# Mutating a Minibinder Against a Bacterial Four-Helix Bundle

The target was a bacterial four-helix bundle protein. Its site was a helical surface where aromatic and aliphatic side chains lay among polar and acidic ones.

Target sequence: MDKWIIGLMENIDAIDITNNGRGGKMTEYTRRRNKNRGYMTLRVWHKAIDLYKLVCKIVYADNKIEFKLRAQIADAAQSISSNISEGYSRRSINEYIQHVYISLGSLSETLSRAIAFKAAGQISEEQFEQLDVLHYEVENHAWRLLESLEKKRDEGTWVTRASDDMEKYHPKEDPTIQKSINRPIQ

Starting binder, 68 residues: MTRAERYRELAERMARHVEENLDTPSGQEFLARLERKARGSSFEPFVRALARFLRRSGNSALARRLLR

This is the structural model for those sequences.
Amino acid sequence: MDKWIIGLMENIDAIDITNNGRGGKMTEYTRRRNKNRGYMTLRVWHKAIDLYKLVCKIVYADNKIEFKLRAQIADAAQSISSNISEGYSRRSINEYIQHVYISLGSLSETLSRAIAFKAAGQISEEQFEQLDVLHYEVENHAWRLLESLEKKRDEGTWVTRASDDMEKYHPKEDPTIQKSINRPIQ
Amino acid sequence: MTRAERYRELAERMARHVEENLDTPSGQEFLARLERKARGSSFEPFVRALARFLRRSGNSALARRLLR
């Protein structure tokens, strides 16, 4: 039995269990709040975390994927959310846009690696379909974030960090309540 | 828009962003990150589309850096 796969699954469950505060996804992961954590209001950030969880569930299951290749797709999936949060913290809208471009590149890499695993018979058609549906949702959210930022840059109306209300996470719209503690913050 | 068309559009936007910001430290860092990603990861059709757009716009040296 693979201890780090079990540990990863337990950590995901523990995060869900320990998120007992109120106010939605920000309370699911941490009880501390400040303006530097505003990326946790972004729908794309939450969906990217969900995608990372699903990728890990699929590729660390009992299959024939080489250990290095499992780590590579997991790293690509994690980079989606990490670049969004890093970009959010930048003061320059161009730097924020650049990080969103990197997130979209990591989305492409994640999908490409998943296609290869399916083509090699290392994940099932059902596993790939679950991943592809969620991946497509994250893609749509990331694209909308990019469009919003580029519009604000072109109009000269950018206001830092908390100004992108159209991209904010709304727990009531997230059907994966489970575990959840889907209490809205907003 | 189809998914393939979306990635083509993204590659075009990224190429334009690179062209517009080459003379800034931020733009140089962005290009370096793209280069590391292409070199350190498996092949990505997205990065190749970006390189093709850069070559078409007269930035062939830049395109070659992305694919090295």

All structures and effects described here came from a structural model and remain plausible but untested predictions. Each mutant was compared with the parent, the best design up to that point. Residues numbered above 68 belong to the target, and the rest to the binder.

## 1. R3K and S41Y

In the binder's first helix, Arg3 formed salt bridges with the target's Asp132 and Glu139, hydrogen-bonded to His135 and lay against Tyr136. Loop residue Ser41 grazed Glu109 and Arg113. The mutant was far less likely to bind, by the model, and had no reliable pose. Lysine keeps the charge but may bridge several partners less well, although S41Y could also have been responsible.

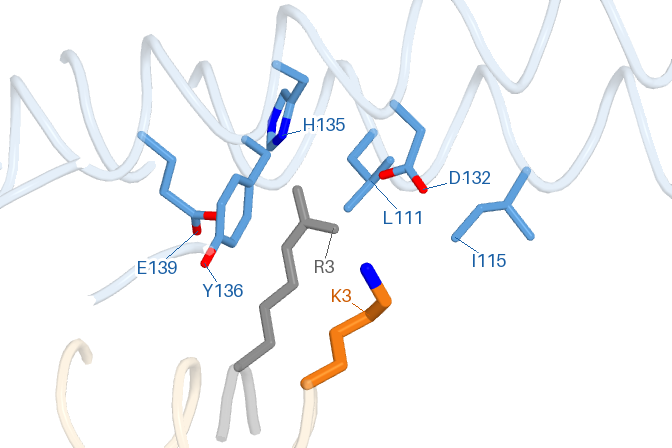
R3K near Asp132, His135 and Glu139, with the old side chain gray, the new one orange and target residues blue. Throughout, dashed lines are the polar contacts of just the one model drawn; some don't hold up in repeat predictions, and the text doesn't count them.

## 2. Y7E, F30L and F43D

Tyr7 contacted Ser108 and hydrogen-bonded to Glu139. Phe30, in helix 2, rested on Gln98, Tyr101 and Ile102, while loop residue Phe43 skimmed Ser112. These mutations were predicted to destabilize the complex severely, leaving its geometry uncertain. Removing aromatic rings while adding acids near an acidic surface was a plausible cause.

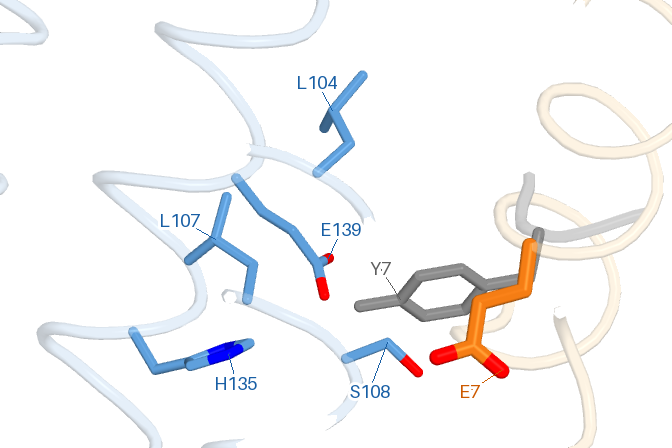
Y7E overlaid on the parent's pose, near Ser108 and Glu139.

## 3. M14L and K37I

Met14 touched Tyr101, and Lys37 in helix 2 hydrogen-bonded to Ser106 and paired with Glu109. A much weaker binder was expected, and no dependable pose emerged. Isoleucine can make neither of lysine's polar interactions, but its effect could not be separated from that of M14L.

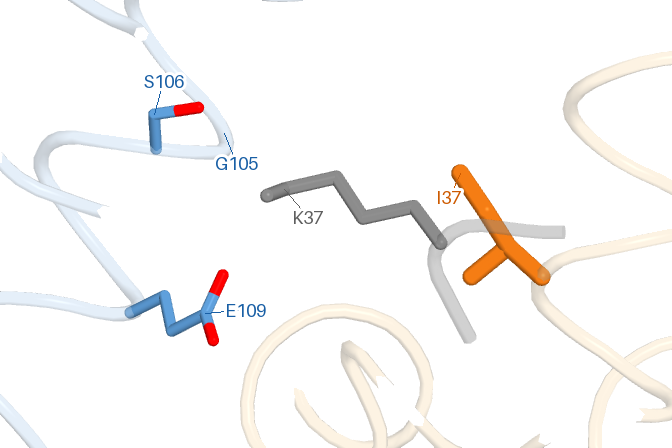
K37I overlaid on the parent's pose, near Ser106 and Glu109.

## 4. R6K, L10Y and H17Y

Along helix 1, Arg6 engaged Glu139, Asn140 and Trp143, and Leu10 nestled against Leu104 and Trp143. His17 met Asn94 and Tyr101 and hydrogen-bonded to Gln98. The combination was expected to hurt greatly. The model could not place the binder confidently, perhaps because the tyrosines crowded a close-fitting face.

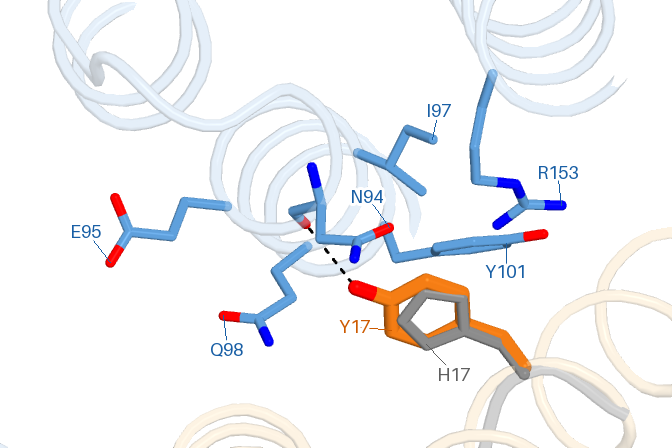
H17Y near Asn94, Gln98 and Tyr101.

## 5. Y7H, L10M and H17T

These mutations replaced the residues contacting Ser108 and Glu139 (Tyr7), Leu104 and Trp143 (Leu10), and Asn94, Gln98 and Tyr101 (His17). By the model, binding became much less likely, with no trustworthy pose. Shorter side chains at 7 and 17 and a more flexible one at 10 may have loosened the fit.

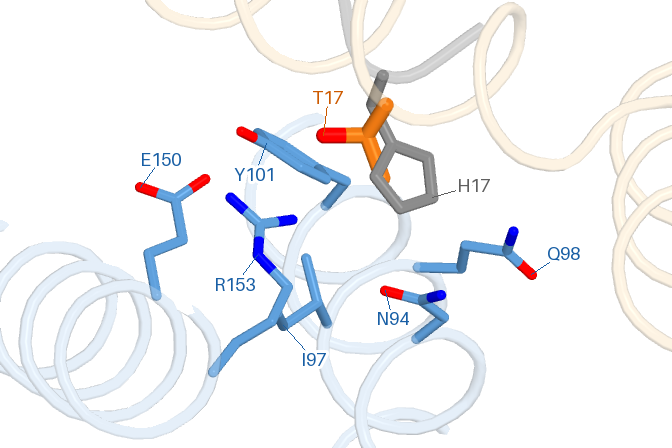
H17T near Asn94, Gln98 and Tyr101.

## 6. R13L

Arg13 in helix 1 lay against Tyr101 and Trp143 and formed a salt bridge with Glu150. Its replacement was predicted to destabilize the complex. Leucine retained only Tyr101, and the Arg3–His135 hydrogen bond and Tyr7–Glu139 packing also disappeared. The position probably needed arginine's reach and charge.

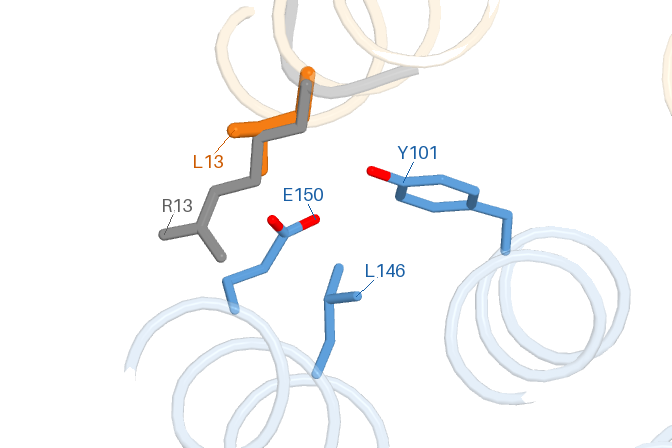
R13L near Tyr101 and Glu150, with the parent overlaid on the mutant's pose.

## 7. R3S, R13I and M14F

Arg3 paired with Asp132 and Glu139, Arg13 paired with Glu150, and Met14 leaned on Tyr101. The mutant was expected to be a far weaker binder, and its placement was unresolved. Neither serine nor isoleucine can form a salt bridge, which probably mattered; the contribution of M14F was unknown.

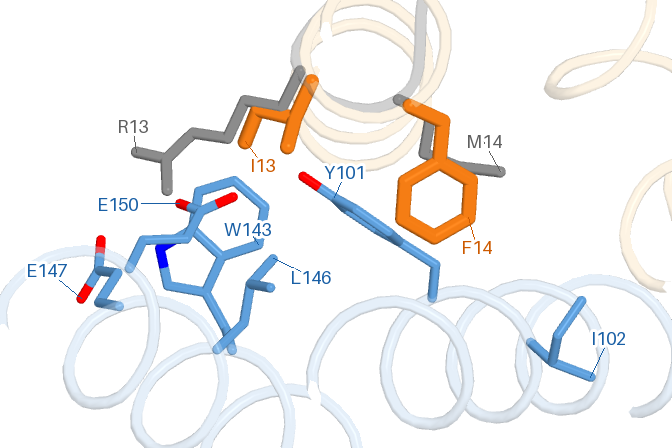
R13I and M14F overlaid on the parent's pose, near Tyr101, Trp143 and Glu150.

## 8. R13E and F30D

Arg13 spanned Tyr101, Trp143 and Glu150, while Phe30 covered Gln98, Tyr101 and Ile102. The model predicted strong destabilization and offered no credible pose. Glu13 would probably repel Glu150, and Asp30 would put a charge on a largely nonpolar patch.

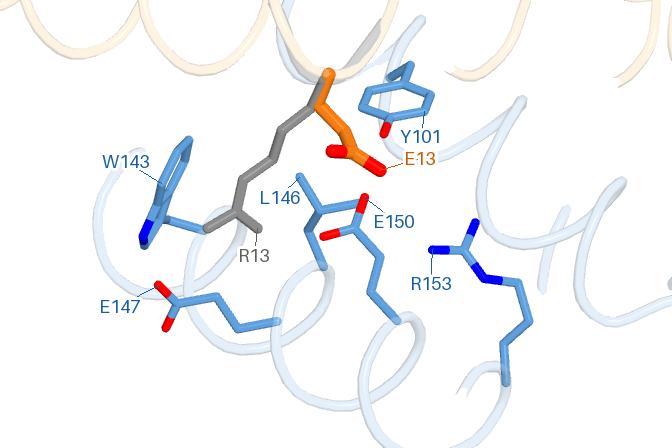
R13E overlaid on the parent's pose, near Trp143 and Glu150.

## 9. Y7L and F30L

Leucines replaced Tyr7, which touched Ser108 and Glu139, and Phe30, which sat against Gln98, Tyr101 and Ile102. The pair was expected to hurt badly, and the pose was again uncertain. Both mutants carrying F30L fared poorly, suggesting that the ring mattered, although neither tested it alone.

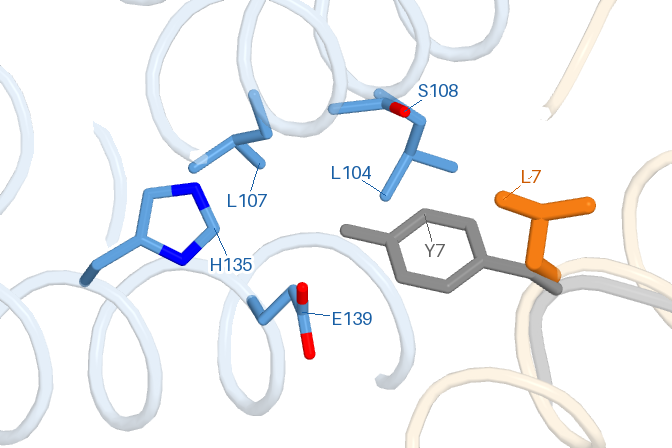
Y7L overlaid on the parent's pose, near Ser108 and Glu139.

## 10. E19I and R52E

Neither Glu19 in helix 1 nor Arg52 in helix 3 had a persistent target contact. The mutant was more likely to bind, by the model, and became the parent. The new residues also stayed clear of the target, while the Leu34–Ile102 and Phe46–Gly105 contacts lapsed. The contacts did not explain the gain, which may have arisen within the binder's fold.

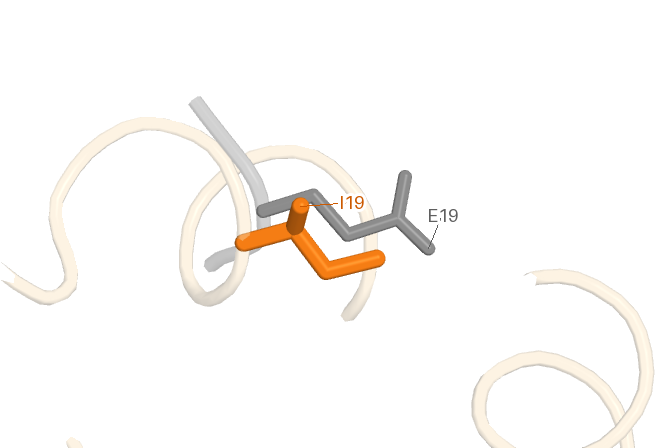
E19I, with no target residue close enough to draw.

## 11. D23Y

Asp23, in a binder loop, made no lasting contact with the target. The mutant was expected to be a weaker binder. Tyr23 reached Tyr88, Trp158, Thr160 and Arg161, with hydrogen bonds involving backbone atoms to Tyr96 and Arg161. However, the binder shifted and Phe43 left Gly105 and Glu109, so the new contacts apparently came at the expense of the existing fit.

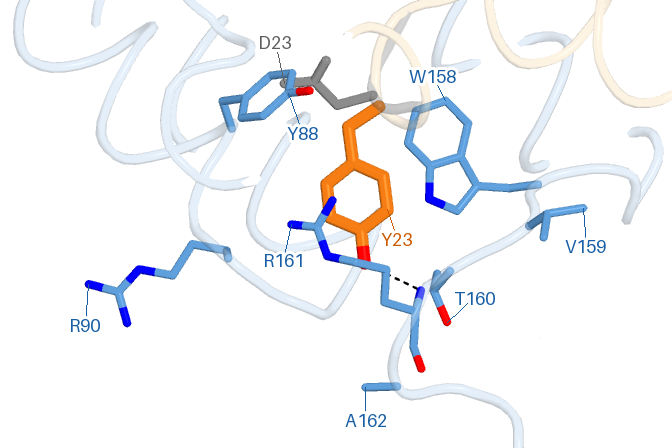
D23Y near Tyr88, Trp158 and Arg161, with the parent overlaid on the mutant's pose.

## 12. H17Y and F43N

His17 contacted Asn94, Gln98 and Tyr101, and in this parent Phe43 rested on Gly105 and Glu109. The mutations were predicted to destabilize the complex greatly. Tyr17 kept only Gln98, including the hydrogen bond, and Asn43 had no steady partner. New Ser41–Glu109 and Glu44–Ser112 hydrogen bonds and restored Phe46–Gly105 packing apparently could not offset these losses.

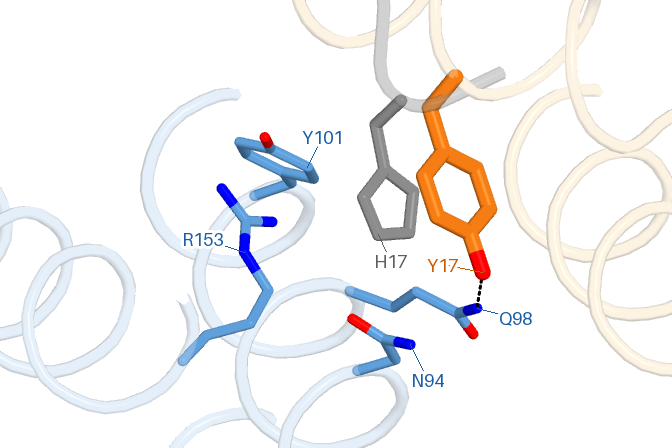
H17Y near Asn94, Gln98 and Tyr101.

## 13. F46L

Phe46 in helix 3 only brushed Ser108. The mutation was expected to help and was carried forward. Leu46 made just a glancing contact with Gly105, but Phe43 exchanged Glu109 for Ile102. The smaller side chain may have let the neighboring ring settle against a more hydrophobic partner.

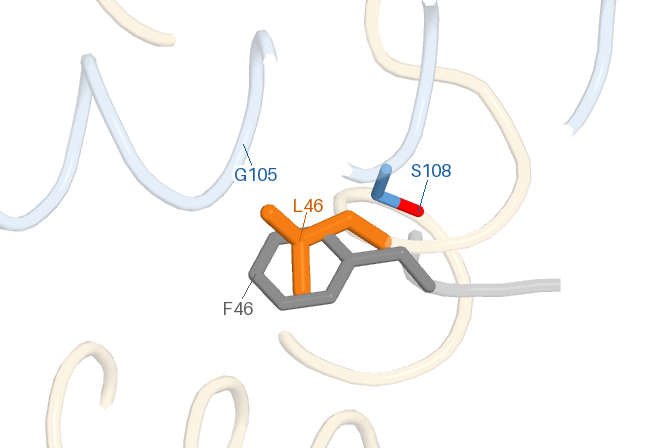
F46L near Gly105 and Ser108.

## 14. M14I and N21Q

Met14 lay on Tyr101, and Asn21 in helix 1 hydrogen-bonded to Asn94. By the model, this mutant was less likely to bind. Ile14 kept Tyr101 and Ser26 gained a hydrogen bond to Gln98, but Gln21 scarcely met Asn94. The longer amide may have been misaligned, although isoleucine's branching could also have contributed.

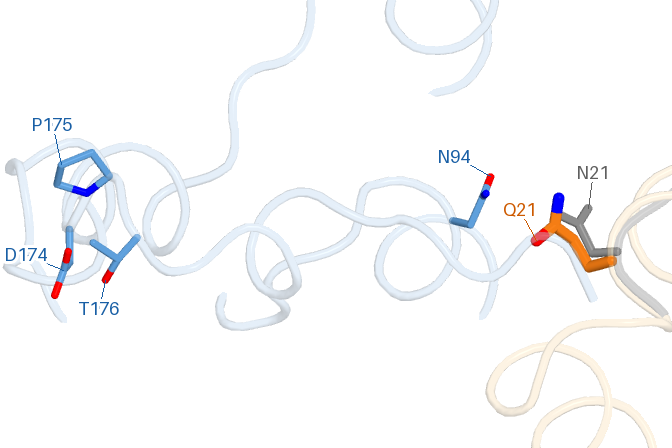
N21Q near Asn94.

## 15. R13N

Arg13 still bridged Tyr101, Trp143 and Glu150. The asparagine mutant was expected to be a much weaker binder. Asn13 touched only Tyr101, and Arg3 lost its packing against Tyr136. As with leucine, a short, neutral side chain apparently could not reach across this site.

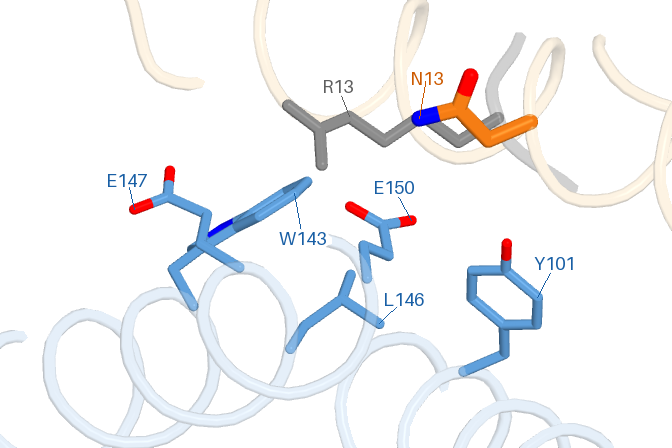
R13N near Tyr101, Trp143 and Glu150.

## 16. Y7A, E9A and P45Q

Tyr7 contacted Ser108 and hydrogen-bonded to Glu139, Glu9 touched Trp143, and Pro45 in helix 3 had no regular target partner. Together the mutations were predicted to stabilize the complex, and they were retained. Ala9 still met Trp143, while Ala7 and Gln45 made no steady contact. Alanine's helix preference or the removal of an acid may have helped, but no single mutation could be credited. Tyr7 was dispensable here, so its loss need not have caused the earlier setbacks.

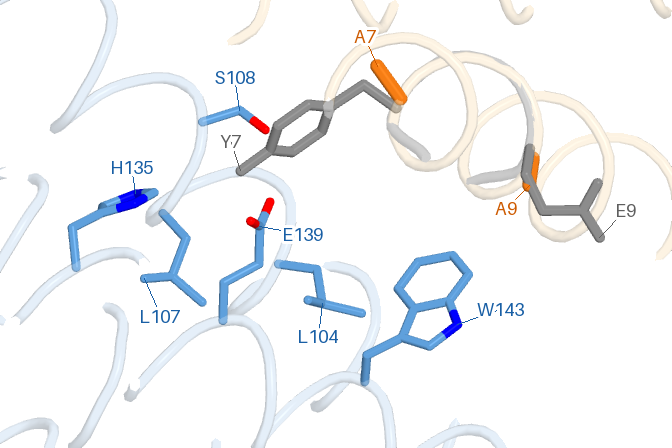
Y7A and E9A near Ser108, Glu139 and Trp143.

## What the target favored

The best design carried Y7A, E9A, E19I, P45Q, F46L and R52E. It was far more likely to bind than the starting design, by the model, and its interface was predicted with confidence.

Final sequence: MTRAERARALAERMARHVIENLDTPSGQEFLARLERKARGSSFEQLVRALAEFLRRSGNSALARRLLR

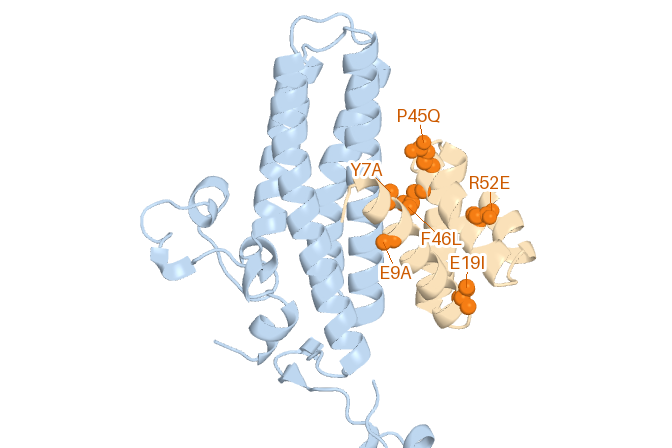
The final complex, with the target pale blue, the binder pale orange and mutated side chains as orange spheres.

The predictions favored long, basic side chains facing the target's acids: Arg3 at Asp132 and Glu139, Arg6 at Glu139, and Arg13 at Glu150. Single mutations supported this only for Arg13, which also packed against Tyr101 and Trp143.

In the middle of the site, the favored design placed aliphatic Leu10 and Met14 against Tyr101, with Leu10 also reaching Leu104 and Trp143. Aromatic Phe30 and Phe43 covered Ile102, and compact polar His17 and Asn21 hydrogen-bonded to Gln98 and Asn94. Evidence for these residues came from contacts and combined mutations, so it was less direct.

The predictions argued against shortening Arg13 or adding a bulky ring at 23 and, more tentatively, against acids facing the acidic patches or replacing Phe30 or Phe43. They favored keeping this core intact and tuning its surroundings, as with the smaller leucine at 46.